Nanobody design against a Pseudomonas YafO family toxin

The target is a YafO family toxin from a type II toxin-antitoxin system of Pseudomonas.

Target sequence: MLPPYFGREAAYVRPQAAINAGLMHIHIAIPPTVFPEHRPQYDRTCPMGDPNGDAALVYTQGLYEEDRYSLIALLHPDAHARARRREIMDYLARVASRFRDKY

Starting nanobody: QVQLAESGGGLVQPGGSLRLSCSASGGTSSILLMGWYRQAPGKQRELVASITMFKFPDTNYADSVKGRFTISRDNVEKRVYLEMNNLKPEDTAVYYCNALTLFGNYWGQGTQVTVSS

Co-folded model of the target and the binder:
Amino acid sequence: MLPPYFGREAAYVRPQAAINAGLMHIHIAIPPTVFPEHRPQYDRTCPMGDPNGDAALVYTQGLYEEDRYSLIALLHPDAHARARRREIMDYLARVASRFRDKY
Amino acid sequence: QVQLAESGGGLVQPGGSLRLSCSASGGTSSILLMGWYRQAPGKQRELVASITMFKFPDTNYADSVKGRFTISRDNVEKRVYLEMNNLKPEDTAVYYCNALTLFGNYWGQGTQVTVSS
């Protein structure tokens, strides 16, 4: 069971390198931000207009070993804006691809 | 389970400097983000500065401390530091170390910083 400050998980849908590398992210509520207590995890998202409350843990799942995961980075502050920057996402995709080449 | 120990608080005159330290022990490989919060009497706890605990660190600062405070870290030892320069009376507060992890959100006991003539 994940702590209540973990939010919705989703795959990155751009750039293509992130898609190919299986990059995933999960929203994180950074104090003082809190997800509403009764909101289920799949419905917990960080606001785009609040950079200090906008965090995403970036990870990938193994290609050959599906129970193995790599935690790659925490994008914060302003996780949505950072995820739109090509150079950041290409770097994270390379890290993820290297992991998935082995696992 | 992570335990945090702060040090470095004290009494200082306006314009002075202090350096806070925080050490993490226990399950420290699960730490995603460390930072400093502060709480003055009668006010809510507010973020001062944070730093991510990955290979490529990112920092965040409250607007009120930008240019005066610097957060840094030792990612191997899971230690964070707050260099506080040009201190003002409004910086007076209890400063808390925070570690956000895969398994829980942990707080130190706090260290008092008092900026007074």

The site centers on the target's strand residues Ile28, Leu57 and Leu71 to Leu75, bordered by loops carrying Tyr5, Ile30, Pro31 and His76 and by helical Asn52 and Arg82. Numbering is sequential along each chain, with no antibody scheme applied. Nothing here is measured in a laboratory: all structures and outcomes are computed predictions. Each step edits the binder and is compared with the current lead, initially the starting nanobody.

Step 1. With serine 50 to histidine, leucine 102 to phenylalanine and asparagine 105 to threonine, predicted engagement of the target wanes. In CDR2, His50 gains packing on target Ile30 and a hydrogen bond to His76. In CDR3, Thr105 stays on target Tyr5, while Phe102 leaves Leu71 for Leu2 and Phe6. That shift, or the lost hydrogen bond from binder Asn60 to target Asn52, may outweigh the gains.

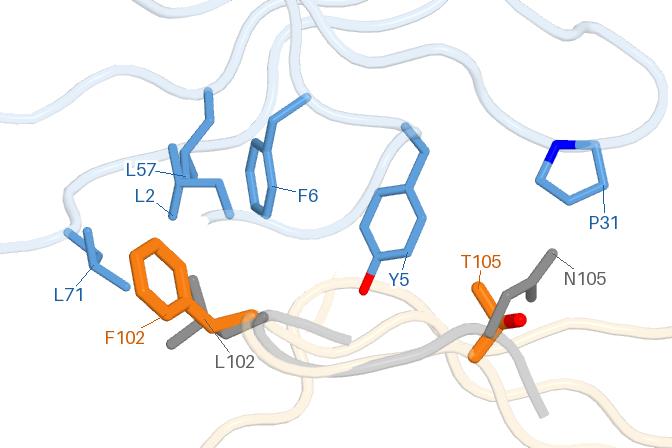
Leucine 102 to phenylalanine and asparagine 105 to threonine near target Leu2, Tyr5, Phe6 and Leu71, with old side chains gray, new ones orange and target residues blue. These views use one predicted model apiece and draw its polar contacts as dashes; the text follows the consensus of the predictions, so the two can differ.

Step 2. For leucine 33 to phenylalanine, phenylalanine 54 to isoleucine and aspartate 58 to leucine, the predicted effect on binding is favorable, and the variant becomes the current lead. Phe33 in CDR1 keeps target Ile30 and Leu74. In CDR2, Ile54 retains target Leu71 to Ala73 but releases Leu57 and Leu74, and Leu58 trades a salt bridge with Arg82 for packing on Arg82 and Leu75. Binder Lys55 now reaches the target's Leu71 backbone, Ile72 and Val95. The smaller residue at 54 may let the loop settle against the strand.

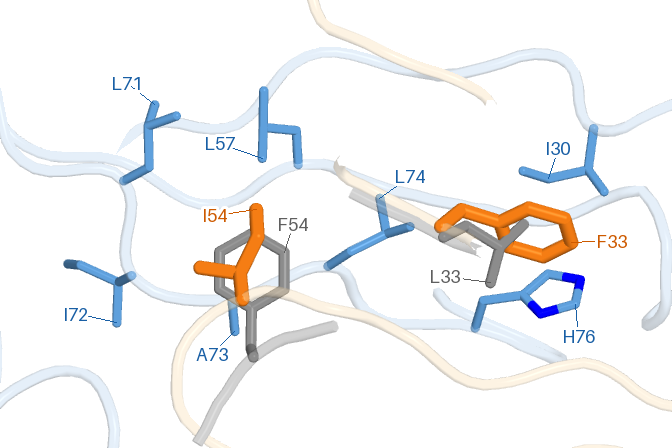
Phenylalanine 54 to isoleucine and leucine 33 to phenylalanine beside target Ile30, Leu57 and Leu71 to Leu74.

Step 3. Together, isoleucine 54 to threonine, threonine 101 to asparagine and asparagine 105 to serine seem to diminish predicted affinity sharply. Thr54 hydrogen bonds to the target's Leu74 backbone but leaves Leu71 and Ile72, and binder Lys55 loses its contacts. In CDR3, Asn101 keeps the backbone bond to target Tyr5, which Ser105 only grazes. Reduced packing in both loops is a plausible cause.

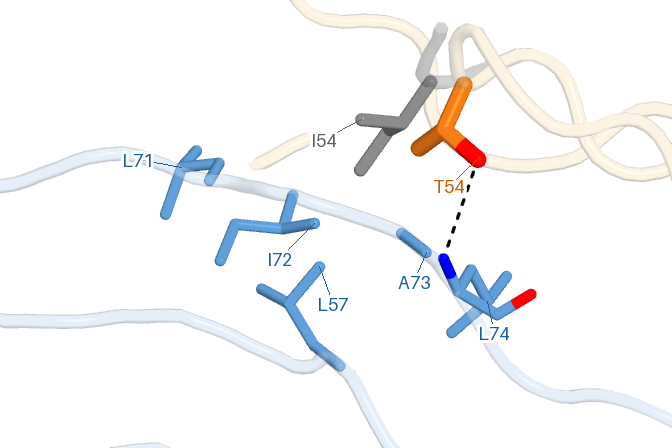
Isoleucine 54 to threonine beside target Leu57 and Leu71 to Leu74.

Step 4. Serine 50 to glycine and leucine 100 to glycine are tried; modelled binding drops steeply. The variant cannot be placed reliably, so its contacts are unknown. In the current lead, Ser50 merely brushes target His76, whereas Leu100 rests on Tyr5 and Ile28. Removing the leucine side chain probably matters more, though either glycine could loosen the binder.

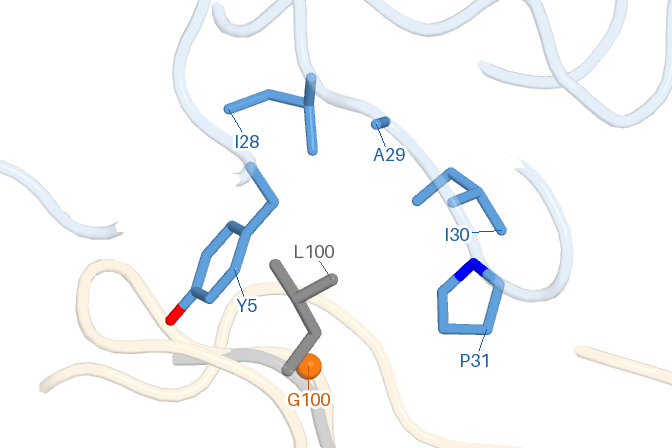
Leucine 100 to glycine, laid onto the earlier design's pose, near target Tyr5, Ile28 and Ile30.

Step 5. With phenylalanine 33 to tryptophan and asparagine 105 to tyrosine, computed engagement weakens. Trp33 keeps target Ile30 and Leu74 and adds a hydrogen bond to His76. Tyr105 extends from target Tyr5 to Pro31 and bonds to the Ala29 backbone. However, binder Ile54 and Phe56 lose target Ile72 and Ala73, respectively, suggesting that the added bulk displaces CDR2.

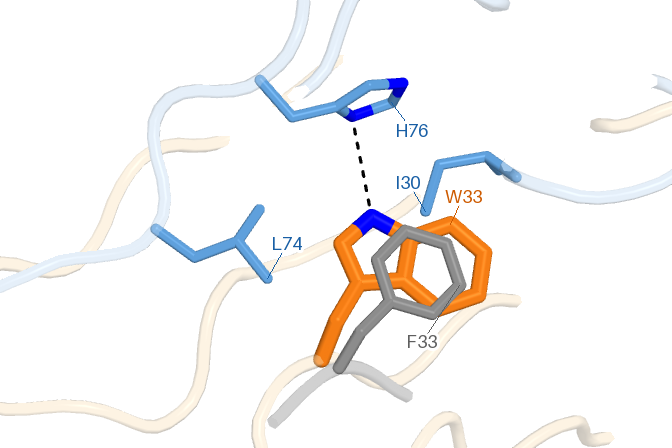
Phenylalanine 33 to tryptophan beside target Ile30, Leu74 and His76.

Step 6. For isoleucine 54 to asparagine, asparagine 98 to threonine and phenylalanine 103 to leucine, the predicted effect is strongly unfavorable. No dependable binding arrangement emerges. The two CDR3 positions have little contact in the current lead, so the likeliest cause is polar Asn54 replacing an isoleucine that lies against target Leu71, Ile72 and Ala73.

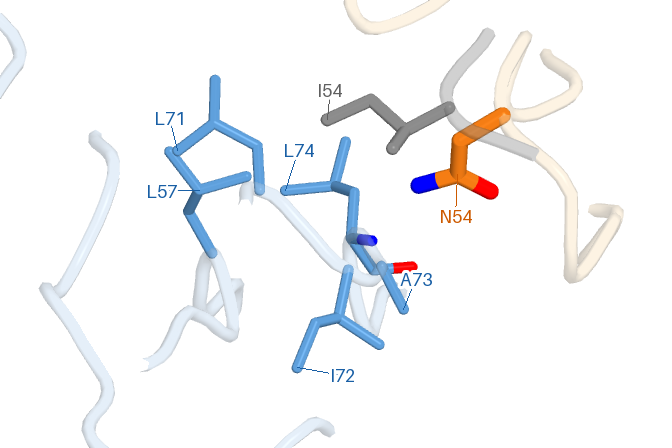
Isoleucine 54 to asparagine beside target Leu57 and Leu71 to Leu74.

Step 7. The combination of leucine 32 to isoleucine, threonine 52 to histidine and lysine 55 to glutamine appears to reduce predicted affinity greatly. The binder's placement is again uncertain. In the current lead, Leu32 contacts target Leu57, Thr52 contacts Leu74, and Lys55 lies along Ile72 and Val95. A histidine ring may not fit against Leu74, but the edits cannot be separated.

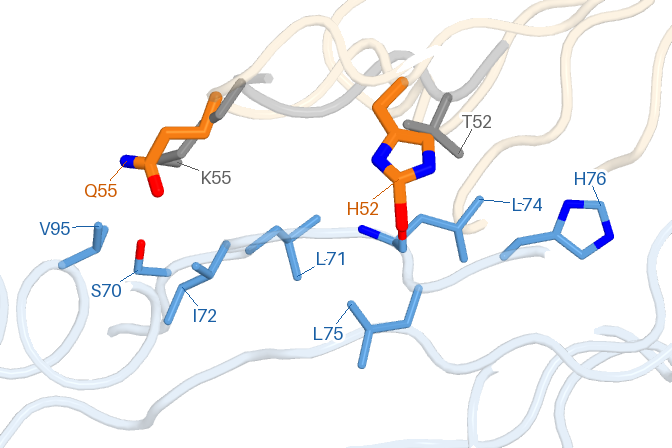
Lysine 55 to glutamine and threonine 52 to histidine near target Leu71, Ile72, Leu74 and Val95.

Step 8. Lysine 55 to glycine and phenylalanine 56 to leucine are tested; modelled binding rises, and both edits enter the current lead. Gly55 gives up the lysine's hydrogen bond and packing, and Leu56 keeps target Tyr91 but leaves Ala73 and Leu92. Meanwhile, binder Ile54 forms a backbone-to-backbone hydrogen bond with target Leu74. Glycine allows backbone angles that other residues resist, which may help CDR2 align with the strand.

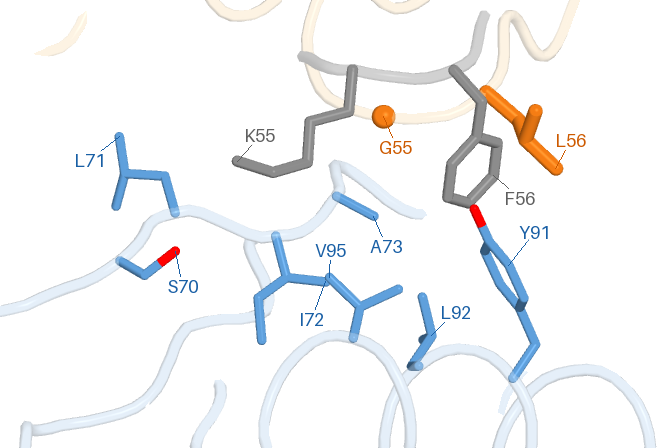
Lysine 55 to glycine and phenylalanine 56 to leucine near target Ile72, Ala73, Tyr91, Leu92 and Val95.

Step 9. With threonine 52 to alanine and asparagine 105 to tyrosine, predicted engagement declines. Ala52 still contacts target Leu74, Tyr105 adds Pro31 to Tyr5, and binder Ile54 slips off target Ile72. The contacts offer no clear explanation, although Tyr105 also accompanies the decline in step 5.

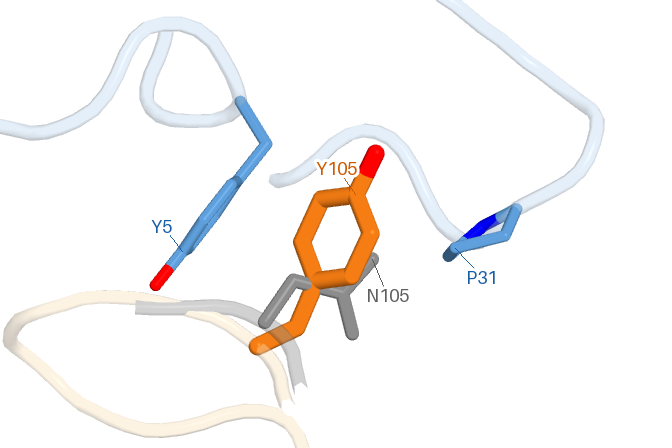
Asparagine 105 to tyrosine beside target Tyr5 and Pro31.

Step 10. For threonine 101 to methionine and asparagine 105 to leucine, the computed effect on binding is favorable, making this variant the current lead. Met101 preserves the backbone bond to target Tyr5, and Leu105 spans Tyr5 and Pro31. Binder Leu102 and Phe103 gain target Phe6 and Pro3, respectively, while binder Ile54 exchanges target Ile72 for Leu74. Tyr105 also reaches Pro31, so any benefit may lie in leucine's more compact nonpolar shape or in Met101 reseating CDR3.

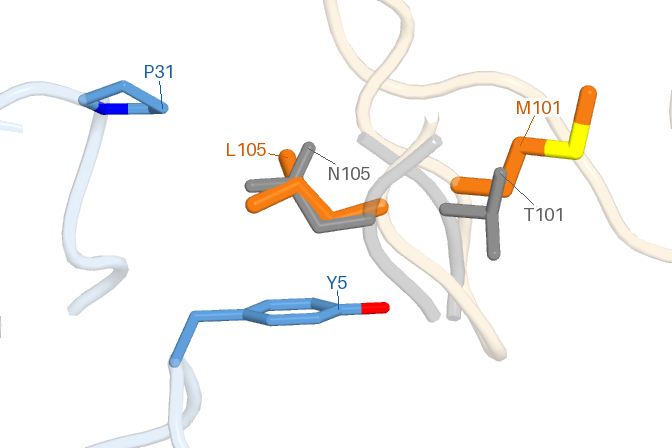
Asparagine 105 to leucine and threonine 101 to methionine beside target Tyr5 and Pro31.

Step 11. Phenylalanine 33 to leucine with threonine 52 to isoleucine seems to lower predicted affinity substantially. Leu33 keeps target Ile30 and Leu74, and Ile52 reaches His76 as well as Leu74. Yet binder Leu58, Asn60 and Leu100 lose packing on target Leu75, His76 and Ile28, respectively. Reshaping the pair that meets Leu74 may tilt the whole binder.

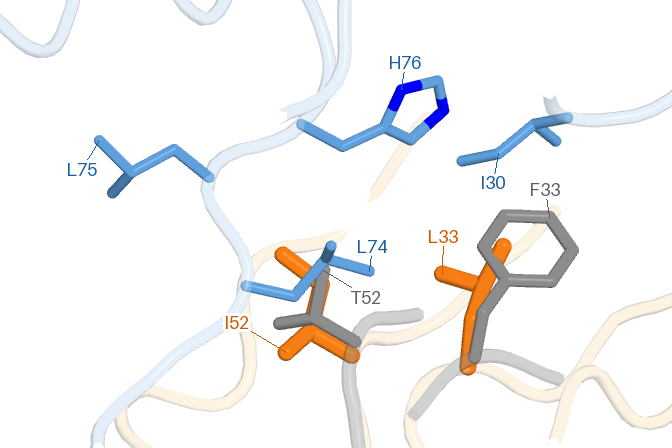
Phenylalanine 33 to leucine and threonine 52 to isoleucine near target Ile30, Leu74 and His76.

Step 12. Isoleucine 54 to aspartate and leucine 58 to threonine are tried; binding falls in the model. Asp54 hydrogen bonds to the target's Leu74 backbone and stays on Ala73, but the packing on Leu71 and Leu74 and the backbone pairing disappear. Thr58 keeps target Arg82 and loses Leu75. A carboxylate probably suits this hydrophobic strand poorly.

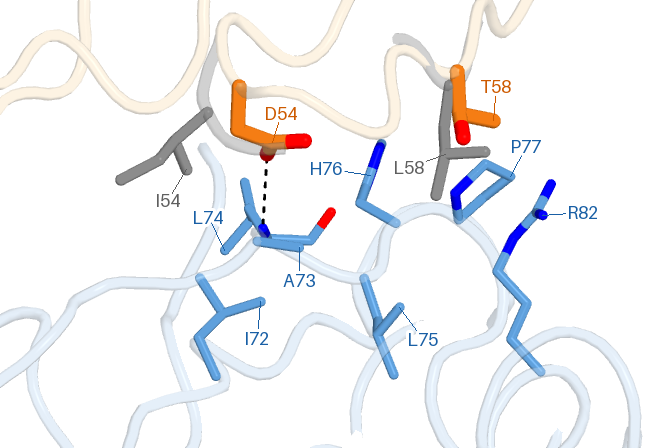
Isoleucine 54 to aspartate and leucine 58 to threonine near target Ala73, Leu74, Leu75 and Arg82.

Step 13. With serine 50 to threonine, leucine 100 to threonine and methionine 101 to threonine, predicted engagement wanes markedly. Thr50 remains marginal and Thr101 keeps the backbone bond, but Thr100 no longer reaches target Ile28. Binder Leu102 and Phe103 also release target Phe6 and Pro3, and binder Ile54 stops packing on Leu74. Shorter, more polar side chains apparently anchor CDR3 less well.

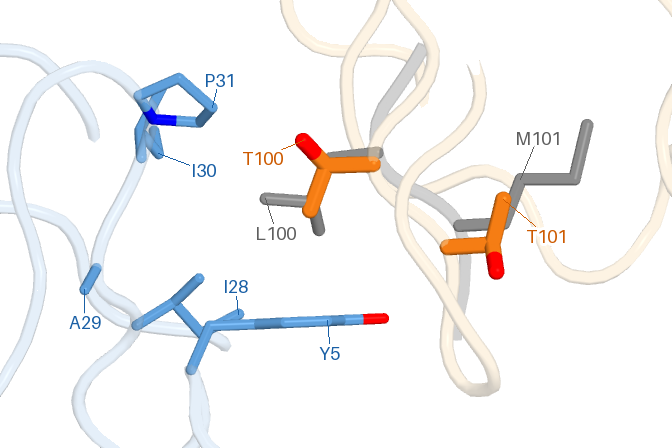
Leucine 100 to threonine and methionine 101 to threonine near target Tyr5, Ile28 and Ile30.

Step 14. For phenylalanine 33 to leucine, threonine 52 to isoleucine and methionine 101 to threonine, the modelled effect is highly unfavorable. As in step 11, Ile52 reaches target His76 while binder Leu58 and Asn60 lose Leu75 and His76. Thr101 keeps its backbone bond, but binder Leu102 leaves target Phe6. The first two edits suffice for a large decline, so this says little about position 101.

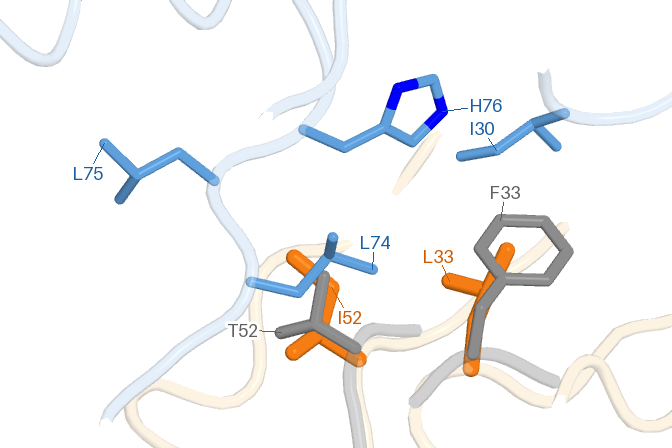
Phenylalanine 33 to leucine and threonine 52 to isoleucine beside target Ile30 and Leu74 to His76.

Step 15. Phenylalanine 33 to glutamate with serine 50 to glycine appears to diminish predicted affinity. Glu33 keeps target Leu74 and hydrogen bonds to His76 but abandons Ile30, while Gly50 makes no lasting contact. Binder Asn60 loses its bond to target Asn52, and binder Leu100 moves from Ile28 to Ile30. The new polar contact probably cannot replace a ring covering two aliphatic side chains.

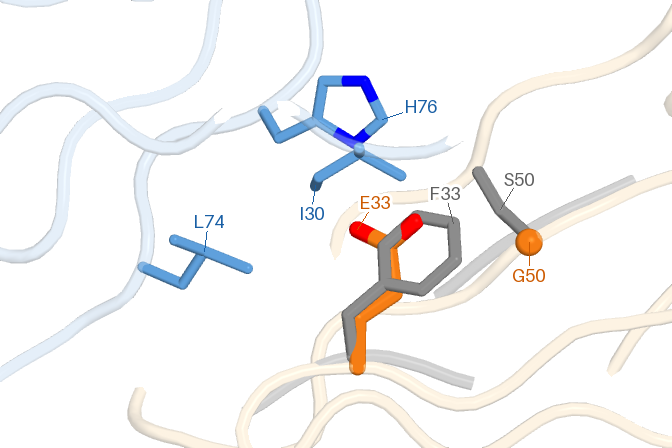
Phenylalanine 33 to glutamate and serine 50 to glycine near target Ile30, Leu74 and His76.

Step 16. Threonine 59 to glycine and phenylalanine 103 to leucine are tested; modelled binding holds roughly steady, and the current lead stays. Position 59 in CDR2 only skims target Pro77 either way. Leu103 loosens the contact with target Pro3, suggesting that an aromatic ring is dispensable at this edge.

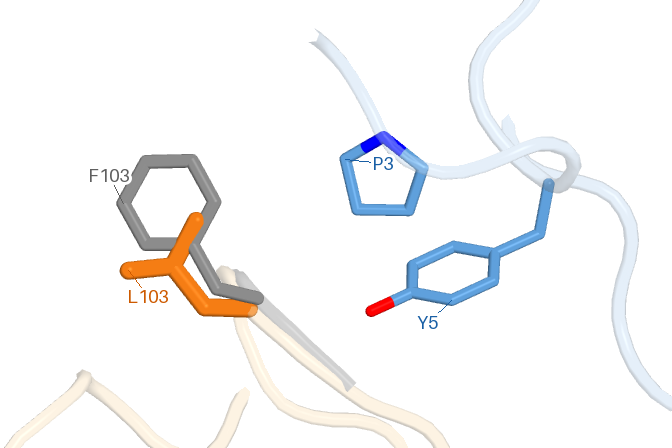
Phenylalanine 103 to leucine beside target Pro3 and Tyr5.

Step 17. With asparagine 98 to glutamate and phenylalanine 103 to valine, computed engagement decreases. Position 98 remains in slight contact with target Pro31. Val103 loosens from target Pro3, and binder Leu102 and Ile54 lose packing on Phe6 and Leu74. Because Leu103 also releases Pro3 without evident cost, valine's branching or the new charge may instead disturb CDR3.

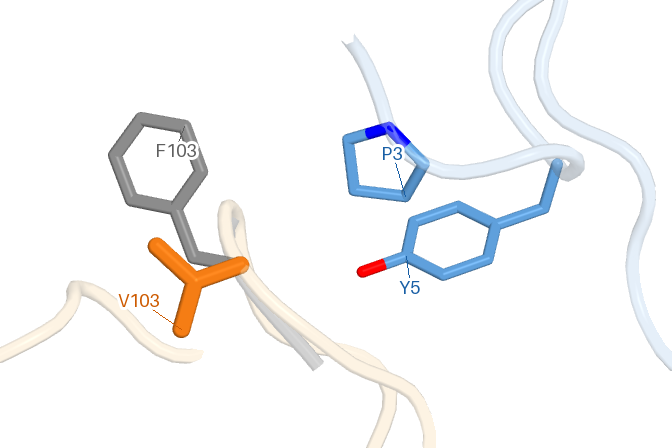
Phenylalanine 103 to valine beside target Pro3 and Tyr5.

Step 18. For leucine 58 to serine and leucine 100 to isoleucine, the predicted effect is essentially neutral, and neither edit is kept. Ser58 replaces packing with hydrogen bonds to target Arg82 and the His76 backbone. Ile100 retains target Tyr5 and Ile28 and adds Ile30, while binder Ile54 and Phe103 lose packing on Leu74 and Pro3. Both substitutions appear tolerated, although opposing effects could cancel.

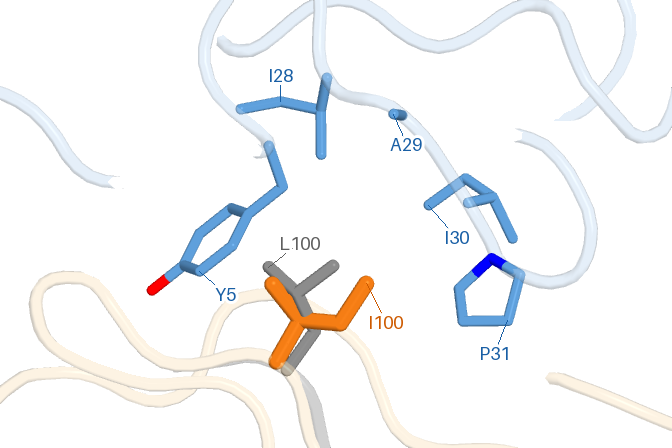
Leucine 100 to isoleucine near target Tyr5, Ile28 and Ile30.

The best design overall is that of step 10, which carries the edits of steps 2, 8 and 10. It is predicted to bind far better than the starting nanobody, and its interface is modelled with confidence.

Final nanobody: QVQLAESGGGLVQPGGSLRLSCSASGGTSSILFMGWYRQAPGKQRELVASITMIGLPLTNYADSVKGRFTISRDNVEKRVYLEMNNLKPEDTAVYYCNALMLFGLYWGQGTQVTVSS

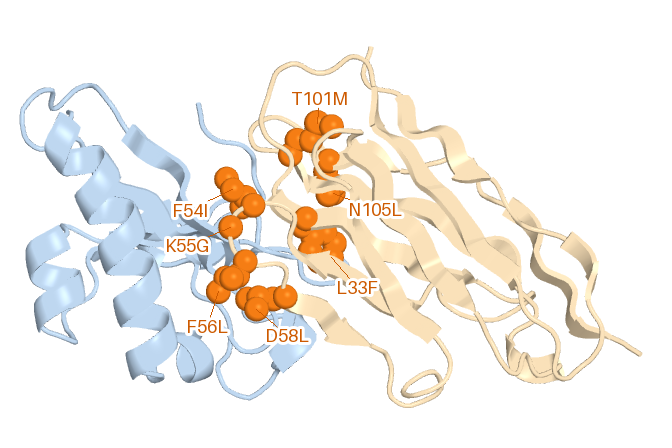
The final complex, with the target pale blue, the binder pale orange and side chains that differ from the start as orange spheres.

The predictions favor a largely hydrophobic interface aligned by backbone hydrogen bonds, although grouped edits leave each individual preference an inference. Along the target's Leu71 to Leu75 strand, they favor isoleucine at binder position 54, backbone-paired with Leu74 and followed by Gly55 and Leu56. Target Leu74 is best met by binder Thr52 and Phe33, the latter also covering Ile30. Binder position 58, facing Arg82, accepts leucine or apparently serine and needs no salt bridge.

Around target Tyr5, the predictions favor leucine or isoleucine at binder position 100, reaching Ile28, together with Met101, Leu102 and Leu105, and backbone bonds from positions 101 and 104. The unedited framework completes the interface, with binder Tyr37 and Trp107 on target Pro31 and binder Asn60 bonded to target Asn52.

The predictions disfavor variants with polar residues at binder position 54, glycine or threonine at 100, larger residues at 52, or tyrosine at 105. Hydrogen bonds to target His76 from binder positions 33 or 50 likewise appear only in designs predicted to bind less well.